The target is a 4,5-dioxygenase from Vibrionaceae.

Target sequence: MQLNENRQYPQNLHHHYHAHVYFDSSSAAFAQQLRESIHHQLGVEIGRFHRKKVGPHTMWSYQILFQKNNFDTVVNWLELQRKHLSILIHGVTGDDYLDHTDNAYWLGESVELDLSAFTASPKMT

Starting nanobody binder, numbered sequentially along the chain: QVQLQESGGGLVQPGGSLRLSCAASGTILEDDLNGWYRQAPGKERELVASISPYVRTMYAESVEGRFTISRDNVKNTLYLQMNSLKPEDTAMYYCRDHDLYSWGQGTQVTVSS

Predicted complex (target, then binder):
Amino acid sequence: MQLNENRQYPQNLHHHYHAHVYFDSSSAAFAQQLRESIHHQLGVEIGRFHRKKVGPHTMWSYQILFQKNNFDTVVNWLELQRKHLSILIHGVTGDDYLDHTDNAYWLGESVELDLSAFTASPKMT
Amino acid sequence: QVQLQESGGGLVQPGGSLRLSCAASGTILEDDLNGWYRQAPGKERELVASISPYVRTMYAESVEGRFTISRDNVKNTLYLQMNSLKPEDTAMYYCRDHDLYSWGQGTQVTVSS
């Protein structure tokens, strides 16, 4: 029975990952403090603090990029520090749709994604 | 209205060098996580290099030591310096603003043996 297997325990199957930390106007102060802690304590690449919806994300967010060799460290740290914020973690394979569906998992409550954002992305082959 | 336009691709001999450029409008690259991807015919697109607002960089193992990503914040332009090119580097190269999920149109790099 595979249905619940690994739903709460992400598998380290990819070389590169993004994590997206979700927030809104009420949680923005904490989300910003968390972003600074991620930068200083994990030393991973981190993107813009968005006070708007971007791409498939239906809440405000920012992202980080991390790799296979620090996957466990980053994921465990995020789970311990995120408090009530939802975090999407996904592989970065060059296929945005797959990366946000089959290659994705959640810390905390999931956030609905707008996958139509990927129909305009260029695909090669 | 974000636009990314790559340039600098071309035909080069093995061991040669090229510098790719990606000029951006409608966003400020300095604030975002940016990257270069490539796709060879019949293969999946792959991340080649990335650079963050904190100027931290990350590279695919296959290009580390040979490629350098950088950003000119005055010109709002992302670069990929490619040295010691090999035939397996032949691909269409795309720049991407990861934060905005924006792609350029691509520039072809061909390394002829």
């Amino acid at each position: 029975m595979q249905l619940n297997e690994n739903r709460q325990y992400p598998q380290n199957l990819h070389h590169h990952y993004h994590a997206h930390v979700y927030f809104d106007s009420s949680s923005a102060a904490f989300a910003q403090q968390l972003r600074e802690s991620i930068h200083h304590q994990l030393g991973v690449e981190i993107g813009r603090f968005h006070r708007k919806k971007v791409g498939p994300h239906t809440m405000w967010s920012y992202q980080i990029l991390f790799q296979k060799n620090n996957f466990d460290t980053v994921v465990n740290w995020l789970e311990l520090q995120r408090k009530h914020l939802s975090i999407l973690i996904h592989g970065v394979t060059g296929d945005d749709y797959l990366d946000h569906t089959d290659n994705a998992y959640w810390l905390g409550e999931s956030v609905e994604l707008d996958l139509s954002a990927f129909t305009a992305s260029p695909k090669m082959t | 209205q974000v636009q990314l336009q790559e340039s600098g691709g071309g035909l080069v001999q093995p061991g040669g060098s090229l510098r790719l450029s990606c000029a951006a409008s409608g966003t400020i690259l300095e604030d975002d996580l940016n990257g270069w991807y490539r796709q060879a015919p019949g293969k999946e697109r792959e991340l080649v290099a990335s650079i963050s607002p904190y100027v931290r960089t990350m590279y695919a193992e296959s290009v580390e030591g040979r490629f350098t990503i950088s950003r000119d914040n005055v010109k709002n332009t992302l670069y990929l310096q490619m040295n010691s090119l090999k035939p397996e580097d032949t691909a269409m190269y795309y720049c991407r603003d990861h934060d905005l999920y924006s792609w350029g149109q691509g520039t072809q790099v061909t390394v002829s043996s």

All structures and binding effects here are predictions from evaluating computer-modelled interfaces, and none is a measurement.

Problem: Each mutant is compared with the reference, the best design so far, which is initially the starting nanobody. Binder D31, in CDR1, lies against target R48 and forms a salt bridge with it. What does D31Y do?

Solution: Computed binding goes down, and the reference stays. The mutant has no reliable docking position, so its contacts are unknown. Tyrosine cannot pair charges with arginine, which may be costly in this version of the binder.

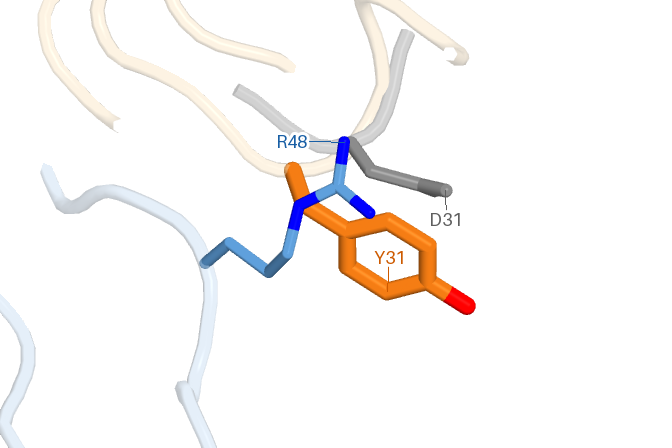
D31Y is overlaid on the reference pose near target R48, with the old side chain gray, the new one orange and the target blue. Only one of the repeated predictions is pictured each time, with dashes for its possible hydrogen bonds; some don't hold up in repeat predictions, and the text doesn't count them.

Problem: Binder Y101, in CDR3, hydrogen-bonds to target H20, H57 and H100, and also rests against target G55, P56 and F118. How does Y101I fare?

Solution: The replacement is expected to hurt and is dropped. The model cannot place this mutant with confidence. Isoleucine has neither a ring nor a hydroxyl, and this histidine-rich pocket probably suits a residue with both.

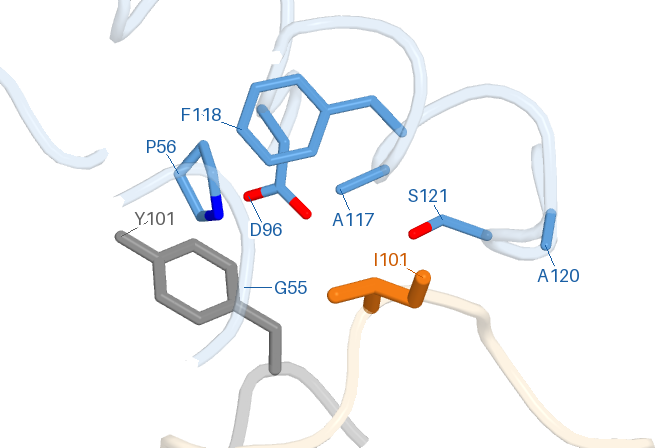
Y101I is overlaid on the reference pose among target G55, P56, D96 and F118.

Problem: Binder H98, in CDR3, touches target H18 with its side chain and hydrogen-bonds to target Q63 through its backbone. What follows from H98L?

Solution: Computed binding is essentially unchanged, so the reference stays. Leucine keeps the backbone bond and leans on target L65 instead of H18. Binder L33 also reaches target L65, while binder D99 loses its bond to target H50 and framework contacts with target V92 and H16 disappear. The gains and losses plausibly cancel.

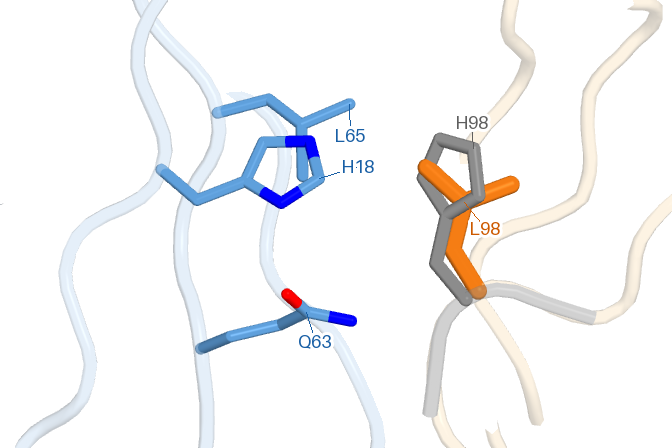
H98L is shown with target H18, Q63 and L65.

Problem: Binder D99, in CDR3, sits against target G47 and H50 and hydrogen-bonds to target H50, Q63 and the backbone of R48. What is the effect of D99K?

Solution: It is computed to be unfavorable and is not kept. No dependable pose emerges. A short hydrogen-bond acceptor becomes a long, positively charged donor, which likely fits poorly beside the target's backbone and arginine.

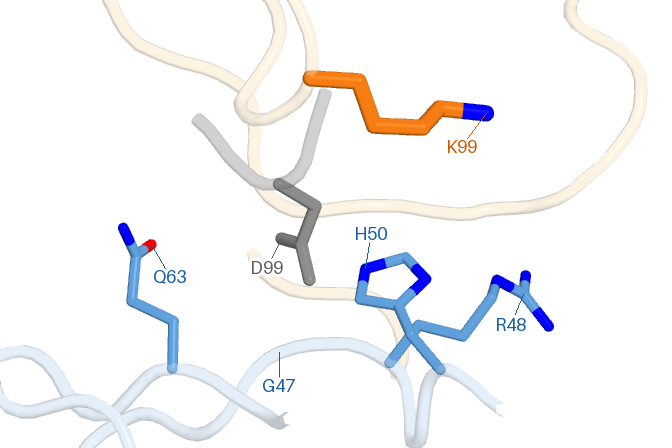
D99K is shown with target G47, R48, H50 and Q63.

Problem: Binder P53, in CDR2, only grazes target I46 and G47, while binder Y101 occupies the histidine-rich pocket. What happens with P53Y+Y101M?

Solution: Computed binding goes down, leaving the reference in place, and the docking is uncertain. Methionine cannot reproduce tyrosine's hydrogen bonding, and a ring at position 53 may crowd the target loop. Either replacement could be responsible.

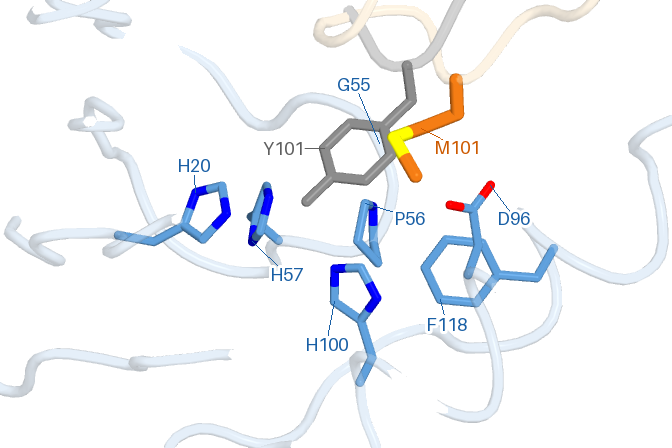
Y101M is shown with target H20, P56, H57, H100 and F118.

Problem: Binder S52, in CDR2, touches target E45, and binder D99 bonds to target R48, H50 and Q63. How does S52F+D99F compare with the reference?

Solution: The pair is expected to hurt and is set aside. No trustworthy complex is predicted. Both replacements put a large nonpolar ring against polar target groups, probably leaving them without partners, but their effects cannot be separated.

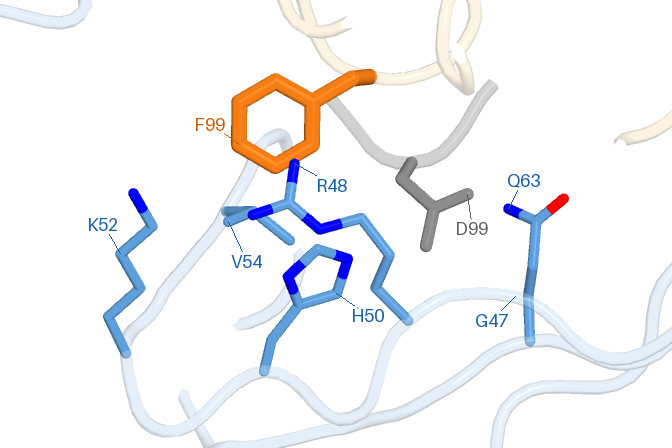
D99F is shown with target G47, R48, H50 and Q63.

Problem: Binder D32, in CDR1, forms a salt bridge with target R48, and binder S50, in CDR2, brushes target E45 and L65. What does D32N+S50R do?

Solution: Computed binding holds about level, and the reference stays. The binder shifts position. Its N32 lies against target R48 and bonds to that residue's backbone, while its R50 touches target L65 and forms a salt bridge with target E45. Binder Y54 gains a bond to target E36, but contacts with target V92, H16 and Q67 are lost. The new charge pair may offset the old one.

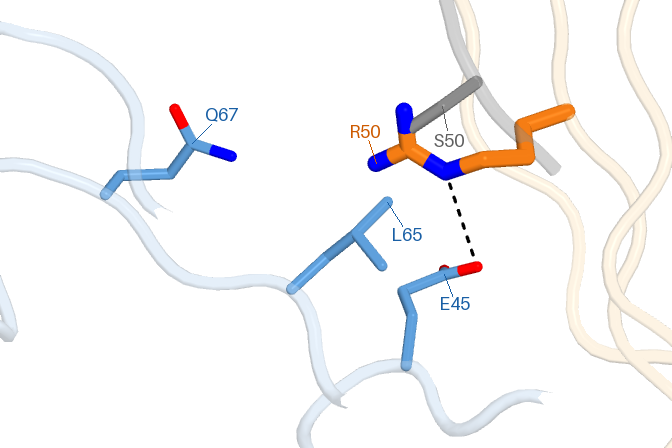
S50R is shown with target E45, L65 and Q67.

Problem: Binder D32 pairs with target R48, and binder P53 lies just within reach of target I46 and G47. What is predicted for D32W+P53L?

Solution: The combination is computed to be unfavorable and is discarded. Its placement is unresolved. Tryptophan removes a salt bridge, and both replacements add bulk along the same target loop, so crowding at either position is a possible cause.

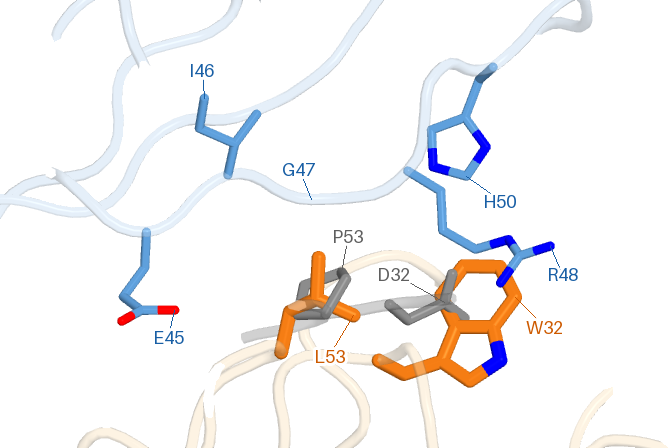
D32W+P53L is shown beside target E45, I46, G47, R48 and H50.

Problem: Binder M58, in CDR2, rests on target E45, L65 and Q67, and its backbone hydrogen-bonds to that glutamate. How does M58K fare?

Solution: Computed binding goes down, so the reference stays. The model finds no convincing pose. Although a glutamate is nearby, this partly nonpolar patch may prefer an uncharged packing surface to an amine that is costly to bury.

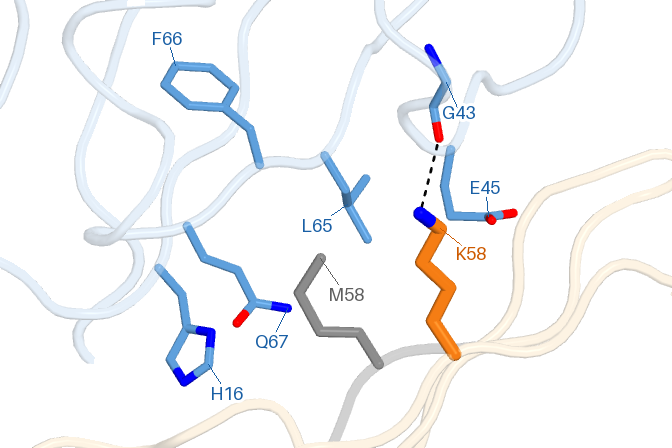
M58K is shown with target H16, E45, L65 and Q67.

Problem: Binder L33, in CDR1, contacts target E45 and Q63, while binder I51, in CDR2, has only a glancing contact with target E45. What follows from L33T+I51Y?

Solution: This mutant is expected to hurt binding and is not kept. It cannot be docked reliably. Threonine offers less nonpolar surface than leucine, and tyrosine may disturb the base of CDR2, but the result isolates neither.

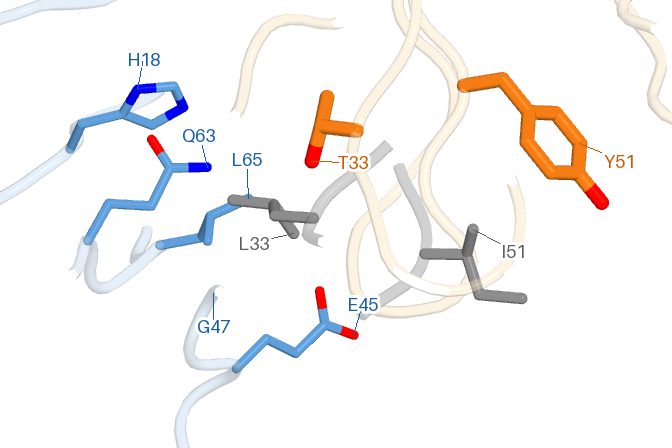
L33T+I51Y is shown with target H18, E45, G47, Q63 and L65.

Problem: Binder D31 pairs with target R48, and binder D99 bonds to that arginine's backbone and to target H50 and Q63. What is the effect of D31E+D99I?

Solution: Computed binding goes down and the reference stands, with no credible pose for the mutant. Glutamate keeps the charge at position 31, whereas isoleucine removes all side-chain hydrogen bonding at 99. That makes D99I the likelier cause, though neither replacement is tested alone.

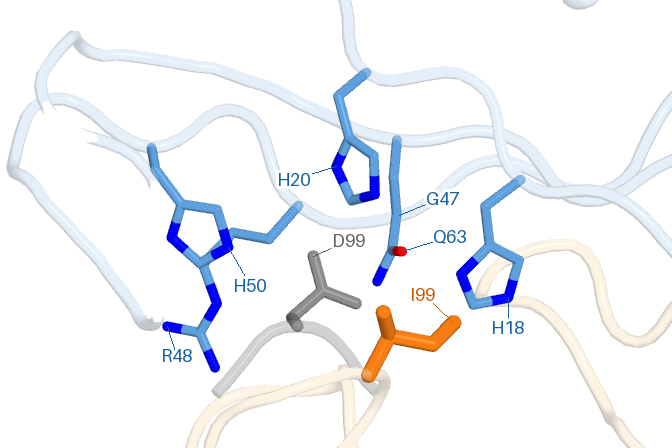
D99I is overlaid on the reference pose near target G47, R48, H50 and Q63.

Problem: Binder S52 touches target E45, and binder M58 lies across target E45, L65 and Q67, with a backbone bond to the glutamate. What happens with S52D+M58W?

Solution: Computed binding goes up sharply, and this mutant becomes the reference. Binder D52 still touches target E45 and adds a hydrogen bond to the backbone of target I46. Binder W58 rests on target H16 and Q67, and the backbone bond to target E45 now comes from binder I51. Binder L33 reaches target L65 and binder R56 meets target V44, while binder D99 loses its bond to target Q63 and binder Y101 its packing against target H20. A short acceptor for the target backbone and a broad ring on the neighboring strands probably seat CDR2 better, but the credit belongs to the pair.

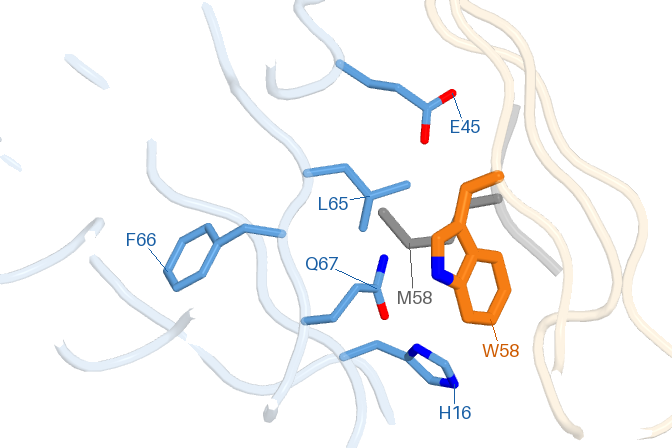
M58W is shown with target H16, E45, L65 and Q67.

Problem: In this reference, binder P53 makes only faint contact with target I46. What does P53G do?

Solution: It is computed to be favorable, and the reference now carries S52D+P53G+M58W. Glycine likewise only skims target I46. Elsewhere, binder D31 gains a backbone-to-backbone hydrogen bond with target R48, and binder T27 loses its bond to that residue. Local contacts do not explain the gain, but removing the rigid proline may let the loops settle more comfortably.

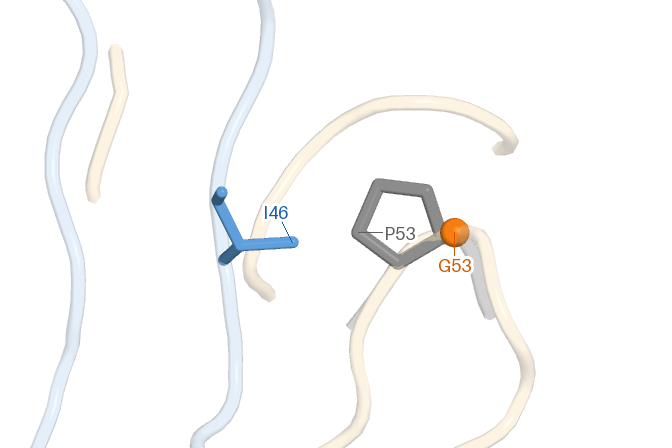
P53G is shown beside target I46.

Problem: Binder D31 now engages target R48 through packing, a salt bridge and a backbone bond. How does D31G fare?

Solution: Computed binding goes down steeply, and the reference stays. The mutant has no well-defined pose. Glycine removes the side chain and loosens the backbone, which together may undermine the hold of CDR1 on the arginine.

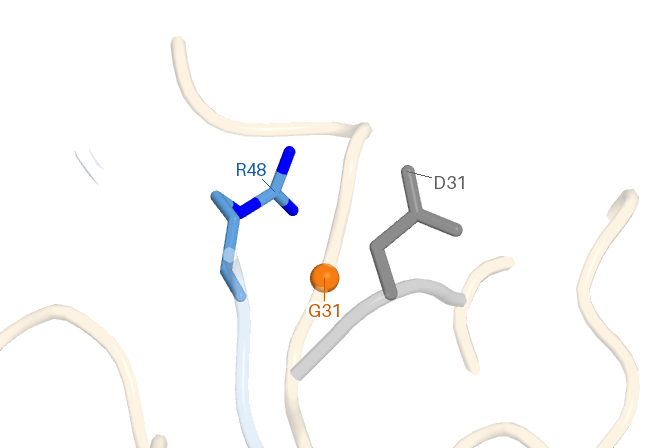
D31G is overlaid on the reference pose near target R48.

Problem: Binder D31 holds target R48, and binder G53 skims target I46. What is predicted for D31Y+G53A?

Solution: The pair is computed to be roughly neutral and is not adopted. In a shifted pose, binder Y31 makes a backbone bond to target R48, while binder A53 bonds backbone to backbone with target I46 and touches target G47. Binder I28 and D32 lose their links to target R48, but binder E30 forms a salt bridge with it and also touches target K52. This substitute acid may explain why D31Y is tolerated here, unlike in the starting design, although CDR2 differs too.

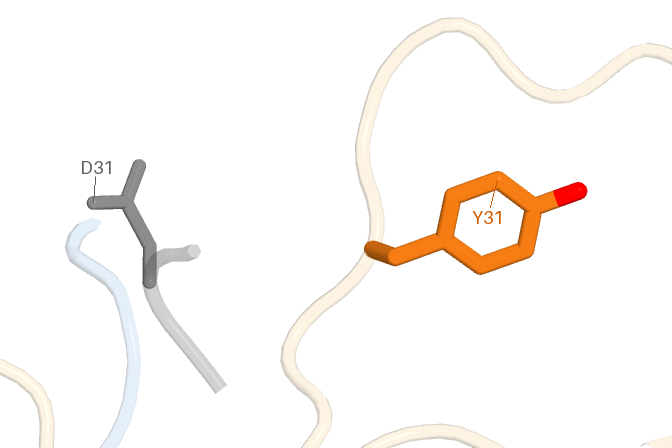
D31Y is shown with the reference binder overlaid on the new pose, with no target residue close enough to draw.

Problem: Binder D52 touches target E45 and bonds to the backbone of target I46, while binder T57, in CDR2, only brushes target E45. What follows from D52R+T57N?

Solution: The mutant is expected to hurt badly and is dropped. Its docking remains uncertain. Arginine is much longer than aspartate and cannot accept the same hydrogen bond, which may outweigh any attraction to the glutamate. T57N could also contribute.

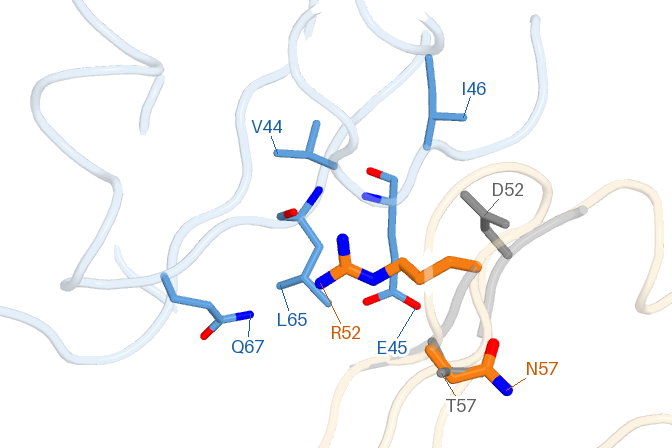
D52R+T57N is overlaid on the reference pose near target V44, E45 and I46.

Problem: Binder I51 hydrogen-bonds to target E45 through its backbone. What is the effect of I51L?

Solution: Computed binding goes down by a large margin, so the reference stays. Leucine keeps the same backbone bond, and the contacts leave the drop unexplained. Isoleucine's branching close to the backbone may help hold CDR2 in shape.

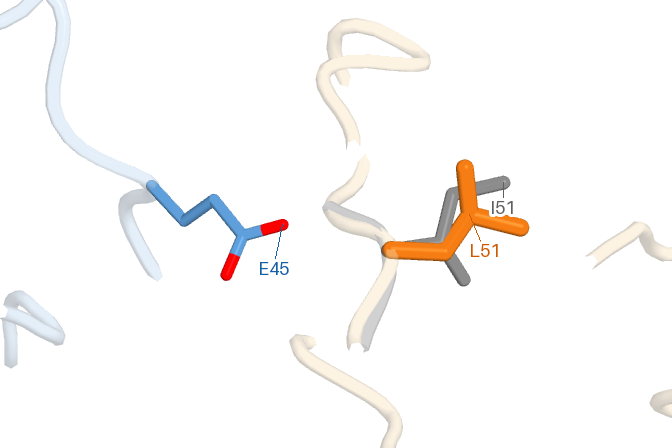
I51L is shown with target E45.

Problem: Binder I51 makes its backbone bond to target E45. Binder R56, in CDR2, lies along target G43, V44 and E45 and hydrogen-bonds to target H39 and the backbones of H39, G43 and V44. How does I51A+R56S fare?

Solution: It is computed to be strongly unfavorable and is not kept. No reliable complex emerges. Serine is probably too short to replace arginine's network, and alanine may weaken the loop's support. Since position 51 is sensitive on its own, the loss cannot be assigned to R56S.

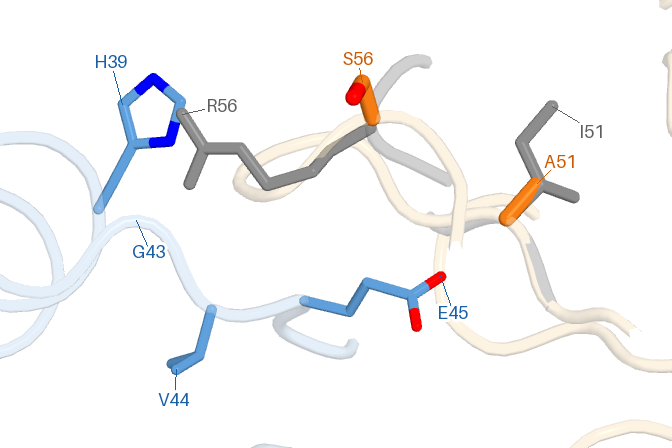
I51A+R56S is overlaid on the reference pose near target H39, G43, V44 and E45.

The best design overall is S52D+P53G+M58W. Its computed binding is far above that of the starting nanobody, and its interface is predicted with moderate confidence.

Final sequence: QVQLQESGGGLVQPGGSLRLSCAASGTILEDDLNGWYRQAPGKERELVASIDGYVRTWYAESVEGRFTISRDNVKNTLYLQMNSLKPEDTAMYYCRDHDLYSWGQGTQVTVSS

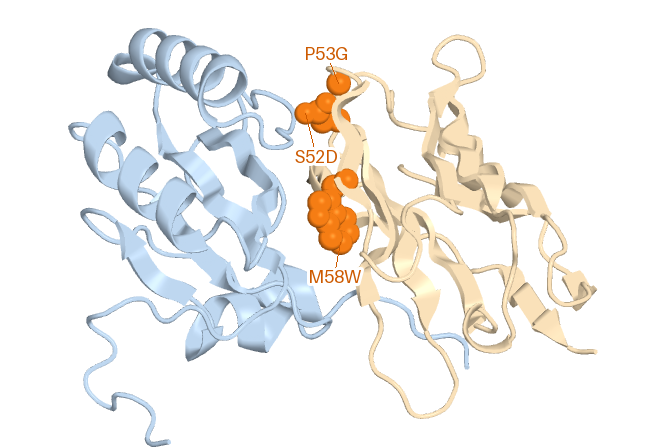
The final complex shows the target in pale blue, the binder in pale orange and the side chains that differ from the start as orange spheres.

The predictions favor a binder that follows the target loop from G43 to H50 with well-placed hydrogen bonds. In CDR2, this means isoleucine at 51, flexible glycine at 53, and the combination of aspartate at 52 for the target I46 backbone with tryptophan at 58 for target H16 and Q67. Binder R56 supplies a long donor for the target backbone around G43, and binder L33 covers target E45 and L65, though neither is tested alone.

Target R48 appears to want an acidic partner in CDR1, supplied here by binder D31 and D32. In CDR3, the predictions favor aspartate at 99 for target H50 and the R48 backbone, and tyrosine at 101 for the pocket around target H57, H100 and F118. Binder position 98, which keeps its backbone bond, tolerates leucine.

The replacements to avoid, on these predictions, are lysine at binder 58 or 99, glycine at 31, isoleucine at 101 and even the conservative leucine at 51. Bulky residues at 52 or 53 and nonpolar ones at 99 also look risky, although that evidence comes only from paired replacements.